Researcher: How does a binder grip a surface where acidic side chains, which favor water, lie beside a hydrophobic patch? That is the problem at this site on a DUF3786 domain-containing protein from Desulfarculaceae.

The target sequence is: MATADPEENTLFRWAEDLPLALWDDLRGRDPLAAAAACGARWDGACFVLPLLGRDYCVEPAAMKLTSVEAPERRVGYQVALILVKTLAFSTGASPSGQMVTPRELVGGELFFNGPHAVNTPALEQRFGADGQGLIARALAMGGQSIDGADVAVRLPGLPMLPLWVLLWLADDEFPARAVVGVDSRTAQHLPLDGVWALTNLLIHRLTTGGGNG

The starting nanobody is: EVQLVESGGGVVQPGGSLRLSCAASGFSVSKRKMSWVRQAPGKGPEWVSSISGRIDLTLYADSVKGRFTISRDNSKNTLYLQMNSLRPEDTALYYCARDQGPPERLSDLFDNYHSSQGTLVTVSS

The predicted pose of the binder on its target:
Amino acid sequence: MATADPEENTLFRWAEDLPLALWDDLRGRDPLAAAAACGARWDGACFVLPLLGRDYCVEPAAMKLTSVEAPERRVGYQVALILVKTLAFSTGASPSGQMVTPRELVGGELFFNGPHAVNTPALEQRFGADGQGLIARALAMGGQSIDGADVAVRLPGLPMLPLWVLLWLADDEFPARAVVGVDSRTAQHLPLDGVWALTNLLIHRLTTGGGNG
Amino acid sequence: EVQLVESGGGVVQPGGSLRLSCAASGFSVSKRKMSWVRQAPGKGPEWVSSISGRIDLTLYADSVKGRFTISRDNSKNTLYLQMNSLRPEDTALYYCARDQGPPERLSDLFDNYHSSQGTLVTVSS
Repeated sequence: MATADPEENTLFRWAEDLPLALWDDLRGRDPLAAAAACGARWDGACFVLPLLGRDYCVEPAAMKLTSVEAPERRVGYQVALILVKTLAFSTGASPSGQMVTPRELVGGELFFNGPHAVNTPALEQRFGADGQGLIARALAMGGQSIDGADVAVRLPGLPMLPLWVLLWLADDEFPARAVVGVDSRTAQHLPLDGVWALTNLLIHRLTTGGGNG
Repeated sequence: EVQLVESGGGVVQPGGSLRLSCAASGFSVSKRKMSWVRQAPGKGPEWVSSISGRIDLTLYADSVKGRFTISRDNSKNTLYLQMNSLRPEDTALYYCARDQGPPERLSDLFDNYHSSQGTLVTVSS
């Protein structure tokens, strides 16, 4: 049930608020198997894996996340949710390389509606007249330009989950139109609410130039 | 009606140069993403280069970077591909393509390119 209550809005929450049940799901997995399934490294205490070009350490026993590049910065709830869910859920499928929208995933047409709609208007508003700005932001996050639209970028999401942003710039006839792509096998690594969190984090970091660690 | 007509292909020795042209009618090349695609005998289509609408952002396949240059002349409504340091593996039918906007399904993105007759480039060994 969606809510306007700020305490229930994950934009203002931190990793410490992650539900215990989710940590229990992760701690119930063999850590070598969990790491192999999602492309993480396990060092005996900590999973190390990148998200959107930044490395994180996930300590299941301590229920703690740390940004490797910025260990003094507090890790946000959305980052924690994505990382712990992929470690707990991932099946080990290699990425297909085929981009689809989140709505094209199994169950996605029903899920990515209303309050779960992907916030492509934010991309259109920020970059619709500044396609080179989108390229620059994606490059800064470890991404690259690709063919596909007026401006298209591929970004490292999670190790098994590349992400795409395609942008058709505004012209005399049409407003700007943006599309977010995910790998066609994304549902094998994250449940749909995790995919939604990933797309929100992607869009937030692209449009604001950084933020929530 | 939208039409794309390629020209400038031919037979050239390795190390040579060619300039391909793509004359467009029915739309403005300055307002749409335009691409060059090639197809070698017995192989599927391979993207070569693109130039985005309005901002002149250029992208190249790794196999042609530093050797090929995409450009357009808005006054002639024409797209160009300057090909230098040609290699036998560049032998292919070359054609230009116009982006058709966001597809209904993202899985169809590359299926919607308009295609044309193309111009044949042969690099003899």

Modeller: Every structure and binding effect here is inferred by computation, not observed. Numbering runs sequentially along each chain, without an antibody scheme. Each step is compared with the reference, the best design so far.

Initially, the binder's Lys31, Lys33 and Arg105 pair with target Asp172, Asp147 and Glu104, respectively. Its CDR3 loop lays Leu106 and Leu109 against a patch that includes target Met99 and Leu166.

Researcher: What happens with Gly101 to Phe and Phe110 to Asn, both in CDR3?

Modeller: The pair ranks lower. Gly101 only grazes target Trp168, while Phe110 rests on target Asp147 and Gly148. The variant has no reliable pose, so added bulk, lost packing or both could be responsible.

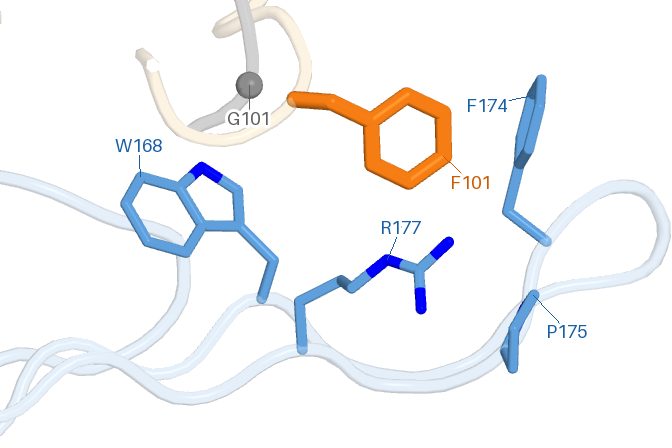
Gly101 to Phe is shown near target Trp168, Phe174, Pro175 and Arg177, with the old residue gray, the new orange and the target blue. The close-ups each come from a single predicted structure, whose polar contacts are dashed; some don't hold up in repeat predictions, and the text doesn't count them.

Researcher: And Gly101 to Trp alone?

Modeller: It is expected to reduce affinity. No dependable pose emerges, but the loop may need glycine's small size or backbone freedom beside target Trp168.

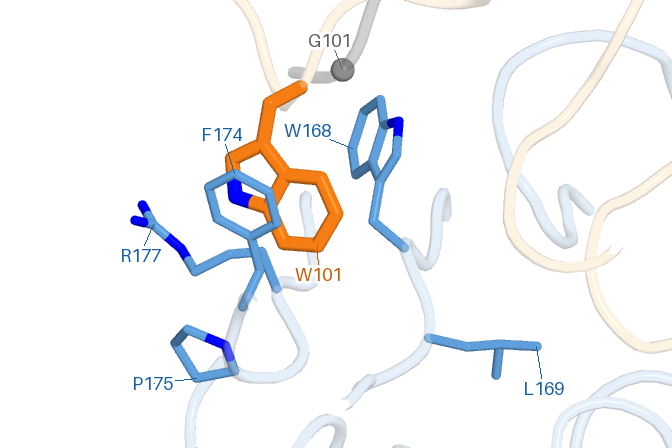
Gly101 to Trp appears with target Trp168, Phe174 and Arg177.

Researcher: What about its neighbor, Pro102 to Tyr?

Modeller: That underperforms in silico. Proline lies against target Trp168 and Arg177, and its rigid ring may hold the loop in shape. Where tyrosine would sit is uncertain.

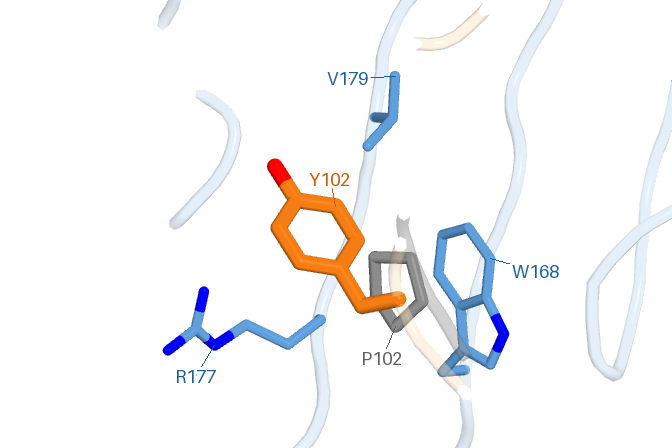
Pro102 to Tyr is drawn with target Trp168, Arg177 and Val179.

Researcher: How do Lys33 to Arg and Ser107 to Arg fare together?

Modeller: They give a poorer predicted binder. Lys33, in CDR1, forms a salt bridge with target Asp147 and a hydrogen bond to the target's Ala149 backbone. Ser107 merely brushes target Gln98, Met99 and Glu104. The variant cannot be placed confidently, and neither mutation can be singled out.

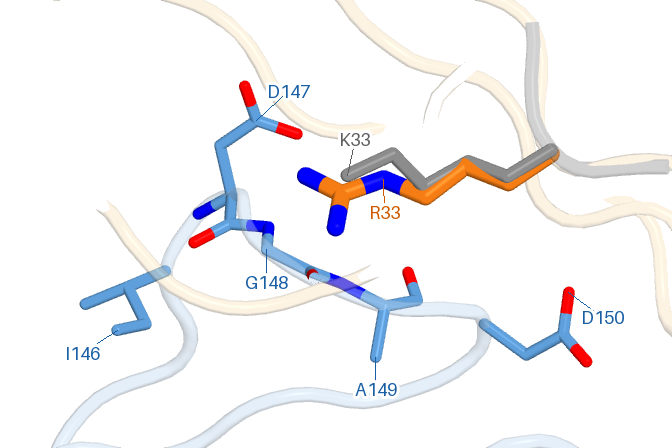
Lys33 to Arg is overlaid on the earlier pose, near target Asp147, Ala149 and Asp150.

Researcher: And Lys33 to Ala?

Modeller: It is expected to hurt. There is no trustworthy pose, but a methyl group cannot replace lysine's salt bridge to target Asp147, which is a plausible cause.

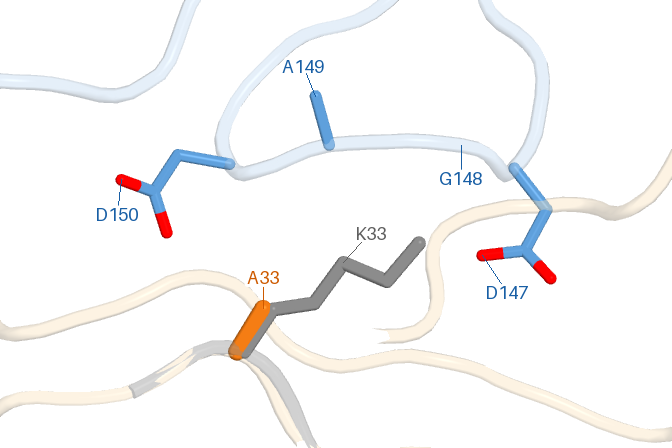
Lys33 to Ala is laid onto the earlier pose beside target Asp147 through Asp150.

Researcher: What does Asp108 to Asn do in CDR3?

Modeller: It is expected to enhance affinity greatly, and this variant becomes the reference. Neither residue touches the target steadily, so direct contacts do not explain it. Removing a negative charge may ease repulsion from the acidic site or alter the loop's shape. Elsewhere, the binder's Gly53 backbone gains a hydrogen bond to target Asp150, while binder Leu59 leaves target Ser145 and binder Tyr113 loses its bond to target Asp147.

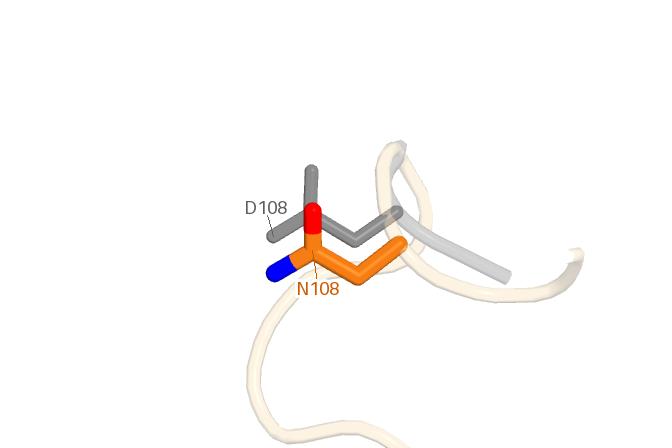
Asp108 to Asn is shown with no target residue close enough to draw.

Researcher: With Asn108 carried forward, what about Arg54 to Asp plus Pro102 to Tyr?

Modeller: This step ranks far lower. Arg54, in CDR2, forms a salt bridge with target Asp171 in the reference, so aspartate could turn attraction into repulsion. Proline's fit against target Trp168 and Arg177 is also given up. The new pose is unresolved, as is each mutation's share.

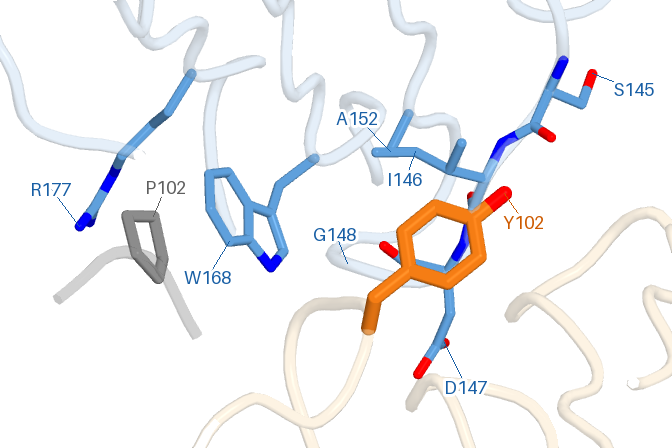
Pro102 to Tyr is superimposed on the earlier pose, with target Asp147, Trp168 and Arg177 among the residues drawn.

Researcher: And Gly101 to Arg with Asp111 to Gly?

Modeller: Together they are expected to reduce affinity sharply. Gly101 skims target Trp168, Asp111 has no lasting target contact, and the variant lacks a credible pose. The shape of CDR3 may suffer, and a more positive charge is apparently not enough.

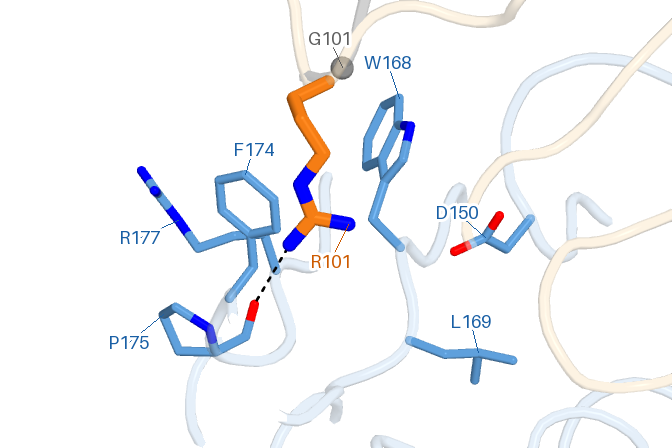
Gly101 to Arg appears with target Asp150, Trp168, Phe174 and Arg177.

Researcher: What comes of Lys33 to Tyr and Arg54 to Tyr?

Modeller: The result is a much poorer predicted binder. The original residues pair with target Asp147 and Asp171, respectively. The tyrosines cannot be located reliably, but neutral rings would supply neither salt bridge.

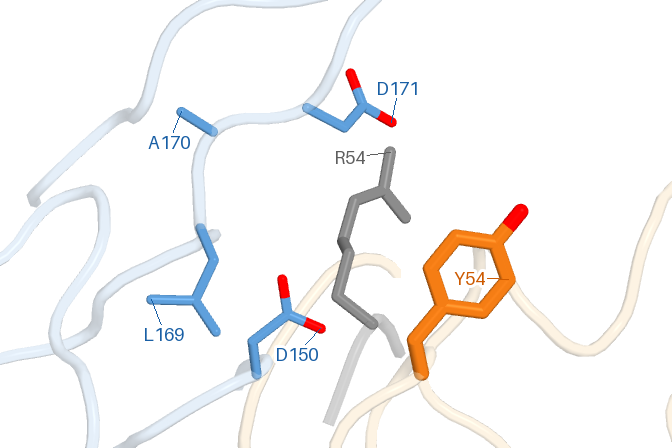
Arg54 to Tyr is overlaid on the earlier pose near target Asp150, Leu169 and Asp171.

Researcher: What about Lys33 to Arg by itself?

Modeller: It ranks lower. Arginine keeps the salt bridge to target Asp147 and the contact with Ala149, adding packing and a hydrogen bond at the target's Gly148 backbone. Binder Ser107 also gains hydrogen bonding to target Glu104. These contacts do not account for the decline.

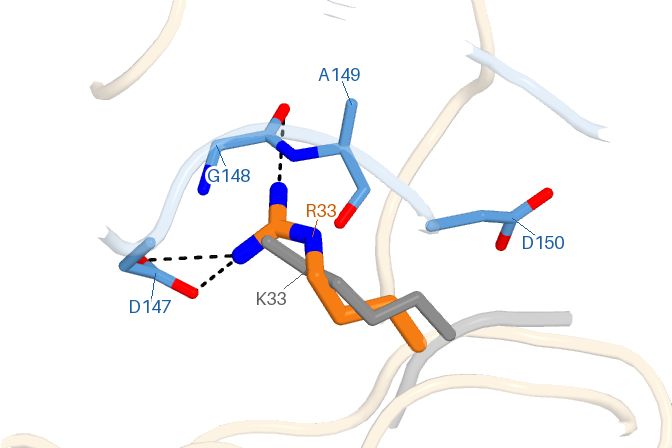
Lys33 to Arg is shown beside target Asp147, Gly148, Ala149 and Asp150.

Researcher: And Lys33 to Pro with Ser50 to Gly?

Modeller: That combination underperforms badly in silico. Both original residues engage target Asp147, lysine through a salt bridge and serine through a hydrogen bond. No convincing pose results, and neither replacement has a side chain able to bond with that carboxylate.

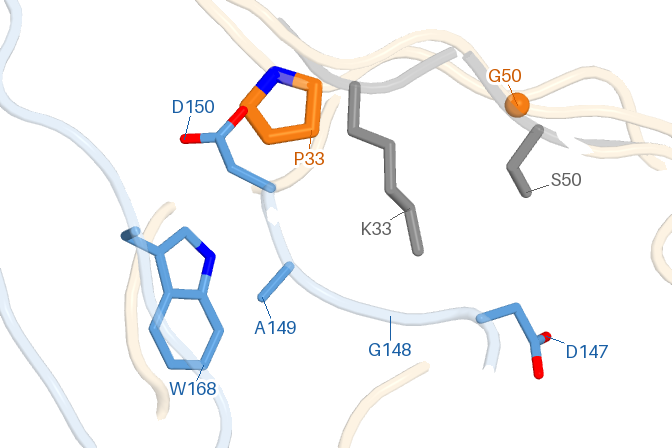
Lys33 to Pro and Ser50 to Gly appear with target Asp147 through Asp150 and Trp168.

Researcher: How about Arg105 to Tyr and Phe110 to Ile?

Modeller: They are expected to hurt considerably. Arg105 forms a salt bridge with target Glu104, and Phe110 covers target Asp147 and Gly148. Losing the charge or the flat ring could matter, though the variant's placement is too uncertain to say.

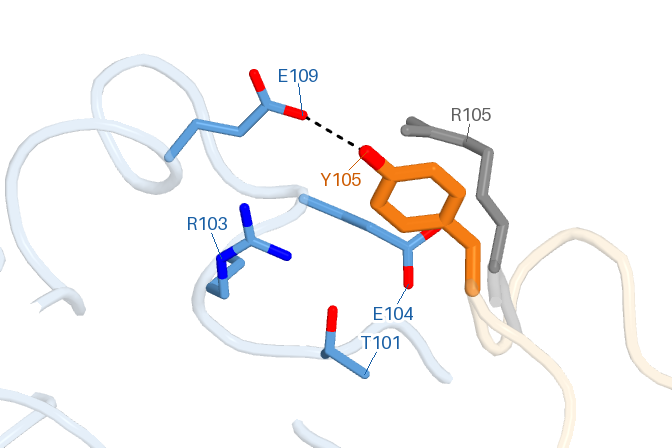
Arg105 to Tyr is drawn with target Thr101, Arg103, Glu104 and Glu109.

Researcher: What happens with Lys33 to Arg and Leu59 to Tyr?

Modeller: This pair outperforms the reference in silico, and both mutations are carried forward. Arg33 retains the salt bridge to target Asp147, and its backbone bonds to target Asp150. On the strand after CDR2, Leu59 simply leans on target Ile146, whereas tyrosine hydrogen-bonds to that residue's backbone and packs against both it and Asp147.

Elsewhere, binder Arg32 gains a salt bridge to target Asp171, binder Gly53 bonds to the target's Asp150 backbone, and binder Arg54 meets target Leu169. Binder Trp47 and Ser52 lose contacts. Since Arg33 alone ranks lower, tyrosine probably supplies the benefit, although it may depend on arginine being present.

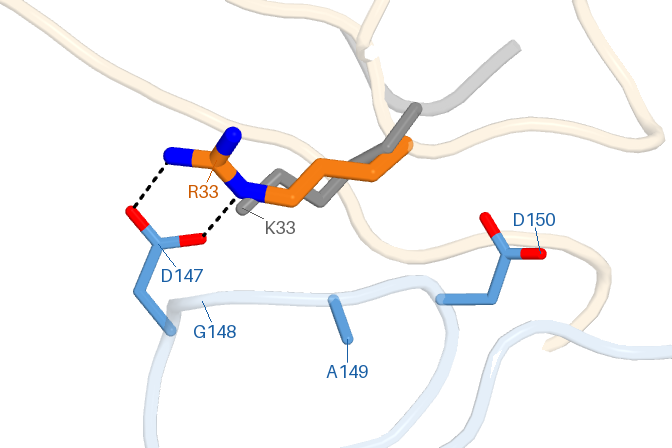
Lys33 to Arg appears alongside target Asp147 through Asp150.

Researcher: And Arg32 to Tyr, in CDR1?

Modeller: It ranks far lower. Arginine pairs with target Asp171 despite lying near the like-charged target Arg177, while tyrosine finds no steady partner. The salt bridge seems to outweigh that repulsion. Binder Gly53 also loses its backbone bond, and binder Ile55 comes away from target Gly131.

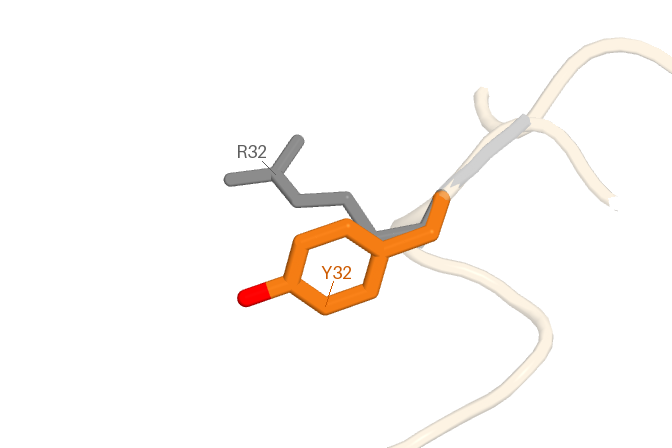
Arg32 to Tyr is shown with the old binder laid onto the new pose and no target residue near enough to draw.

Researcher: What about Gly53 to Lys with Tyr59 to Thr?

Modeller: They are expected to reduce affinity substantially. Lysine trades glycine's backbone bond for salt bridges to target Asp150 and Asp171 and a bond to the target's Leu169 backbone. However, binder Arg32 loses its own salt bridge, and threonine gives up target Ile146 and scarcely reaches Asp147. The new pairings may not repay those losses, but the mutations' effects cannot be separated.

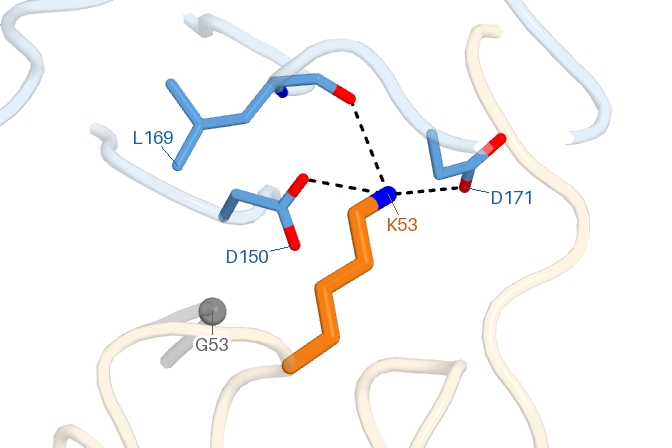
Gly53 to Lys is drawn with target Asp150, Leu169 and Asp171.

Researcher: And Tyr59 to Lys alone?

Modeller: That makes a far poorer predicted binder. Lysine lies against target Asp150, abandoning tyrosine's hold on target Ile146 and Asp147. The backbones of binder Arg33 and Gly53 also lose their bonds to target Asp150. A ring bearing a hydroxyl seems to suit this spot better than a flexible cation.

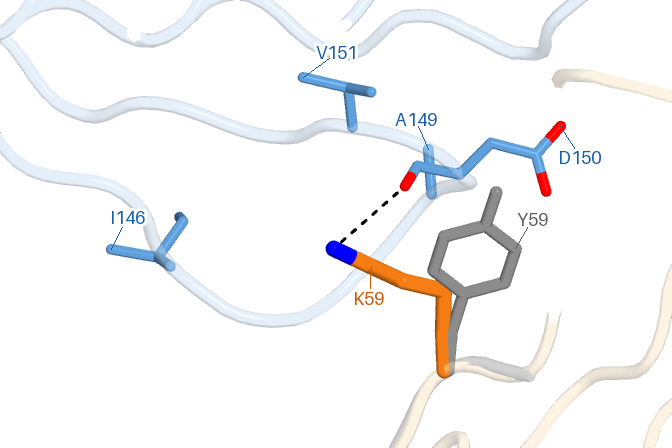
Tyr59 to Lys appears near target Ile146, Ala149 and Asp150, with the old binder laid onto the new pose.

Researcher: How does Pro102 to Tyr fare in this reference?

Modeller: It underperforms heavily in silico. Tyrosine keeps proline's contacts with target Trp168 and Arg177 and adds target Val179, so the contacts offer no explanation. Proline's restraint on the backbone may be what matters.

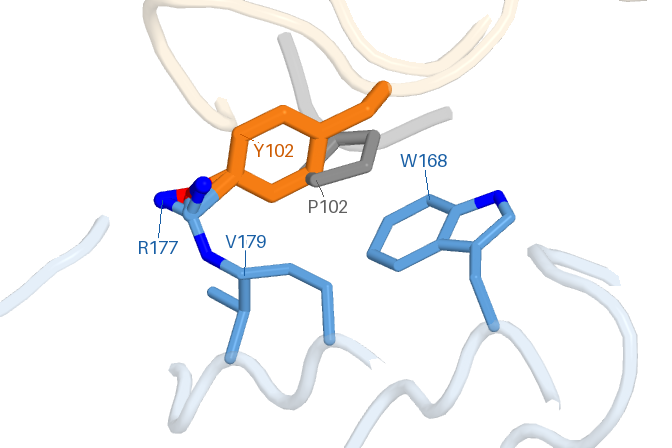
Pro102 to Tyr is shown against target Trp168, Arg177 and Val179.

Researcher: Which design ranks highest overall?

Modeller: The one combining Lys33 to Arg, Leu59 to Tyr and Asp108 to Asn. It ranks far higher than the start, with moderate confidence in its predicted interface.

Its sequence is: EVQLVESGGGVVQPGGSLRLSCAASGFSVSKRRMSWVRQAPGKGPEWVSSISGRIDLTYYADSVKGRFTISRDNSKNTLYLQMNSLRPEDTALYYCARDQGPPERLSNLFDNYHSSQGTLVTVSS

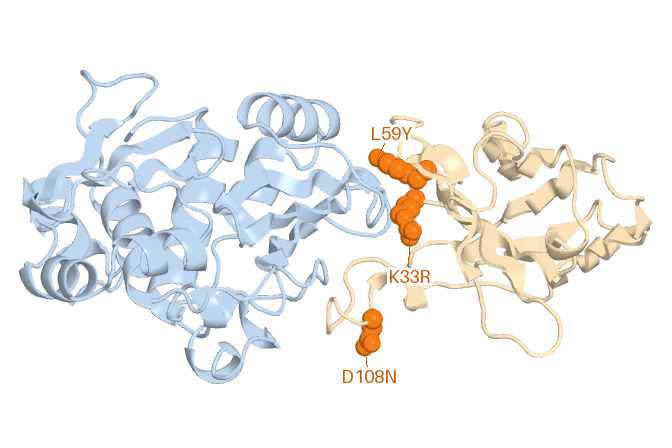
The whole complex shows the target in pale blue and the binder in pale orange, with side chains that differ from the start as orange spheres.

Researcher: So what does this target want from a binder?

Modeller: The predictions favor well-placed positive side chains, with binder Lys31, Arg32, Arg33, Arg98 and Arg105 meeting target Asp172, Asp171, Asp147, Glu173 and Glu104, respectively. Around target Ile146 and Asp147, they favor the binder's Tyr59 alongside Arg33, with Ser50's hydroxyl and Phe110's ring retained. Binder Pro102, Pro103, Leu106 and Leu109 provide nonpolar cover for target Trp168 and the adjoining patch, though only Pro102 is varied here. At binder position 108, neutral asparagine is preferred to aspartate.

They argue against bulk at binder position 101, tyrosine at 102, lysine at 59, and removing the positive charge at 32 or 33. Replacing binder Gly53, Arg54 or Arg105 also looks risky, though that evidence comes only from paired mutations. Extra contacts or extra positive charge do not by themselves make a better predicted binder.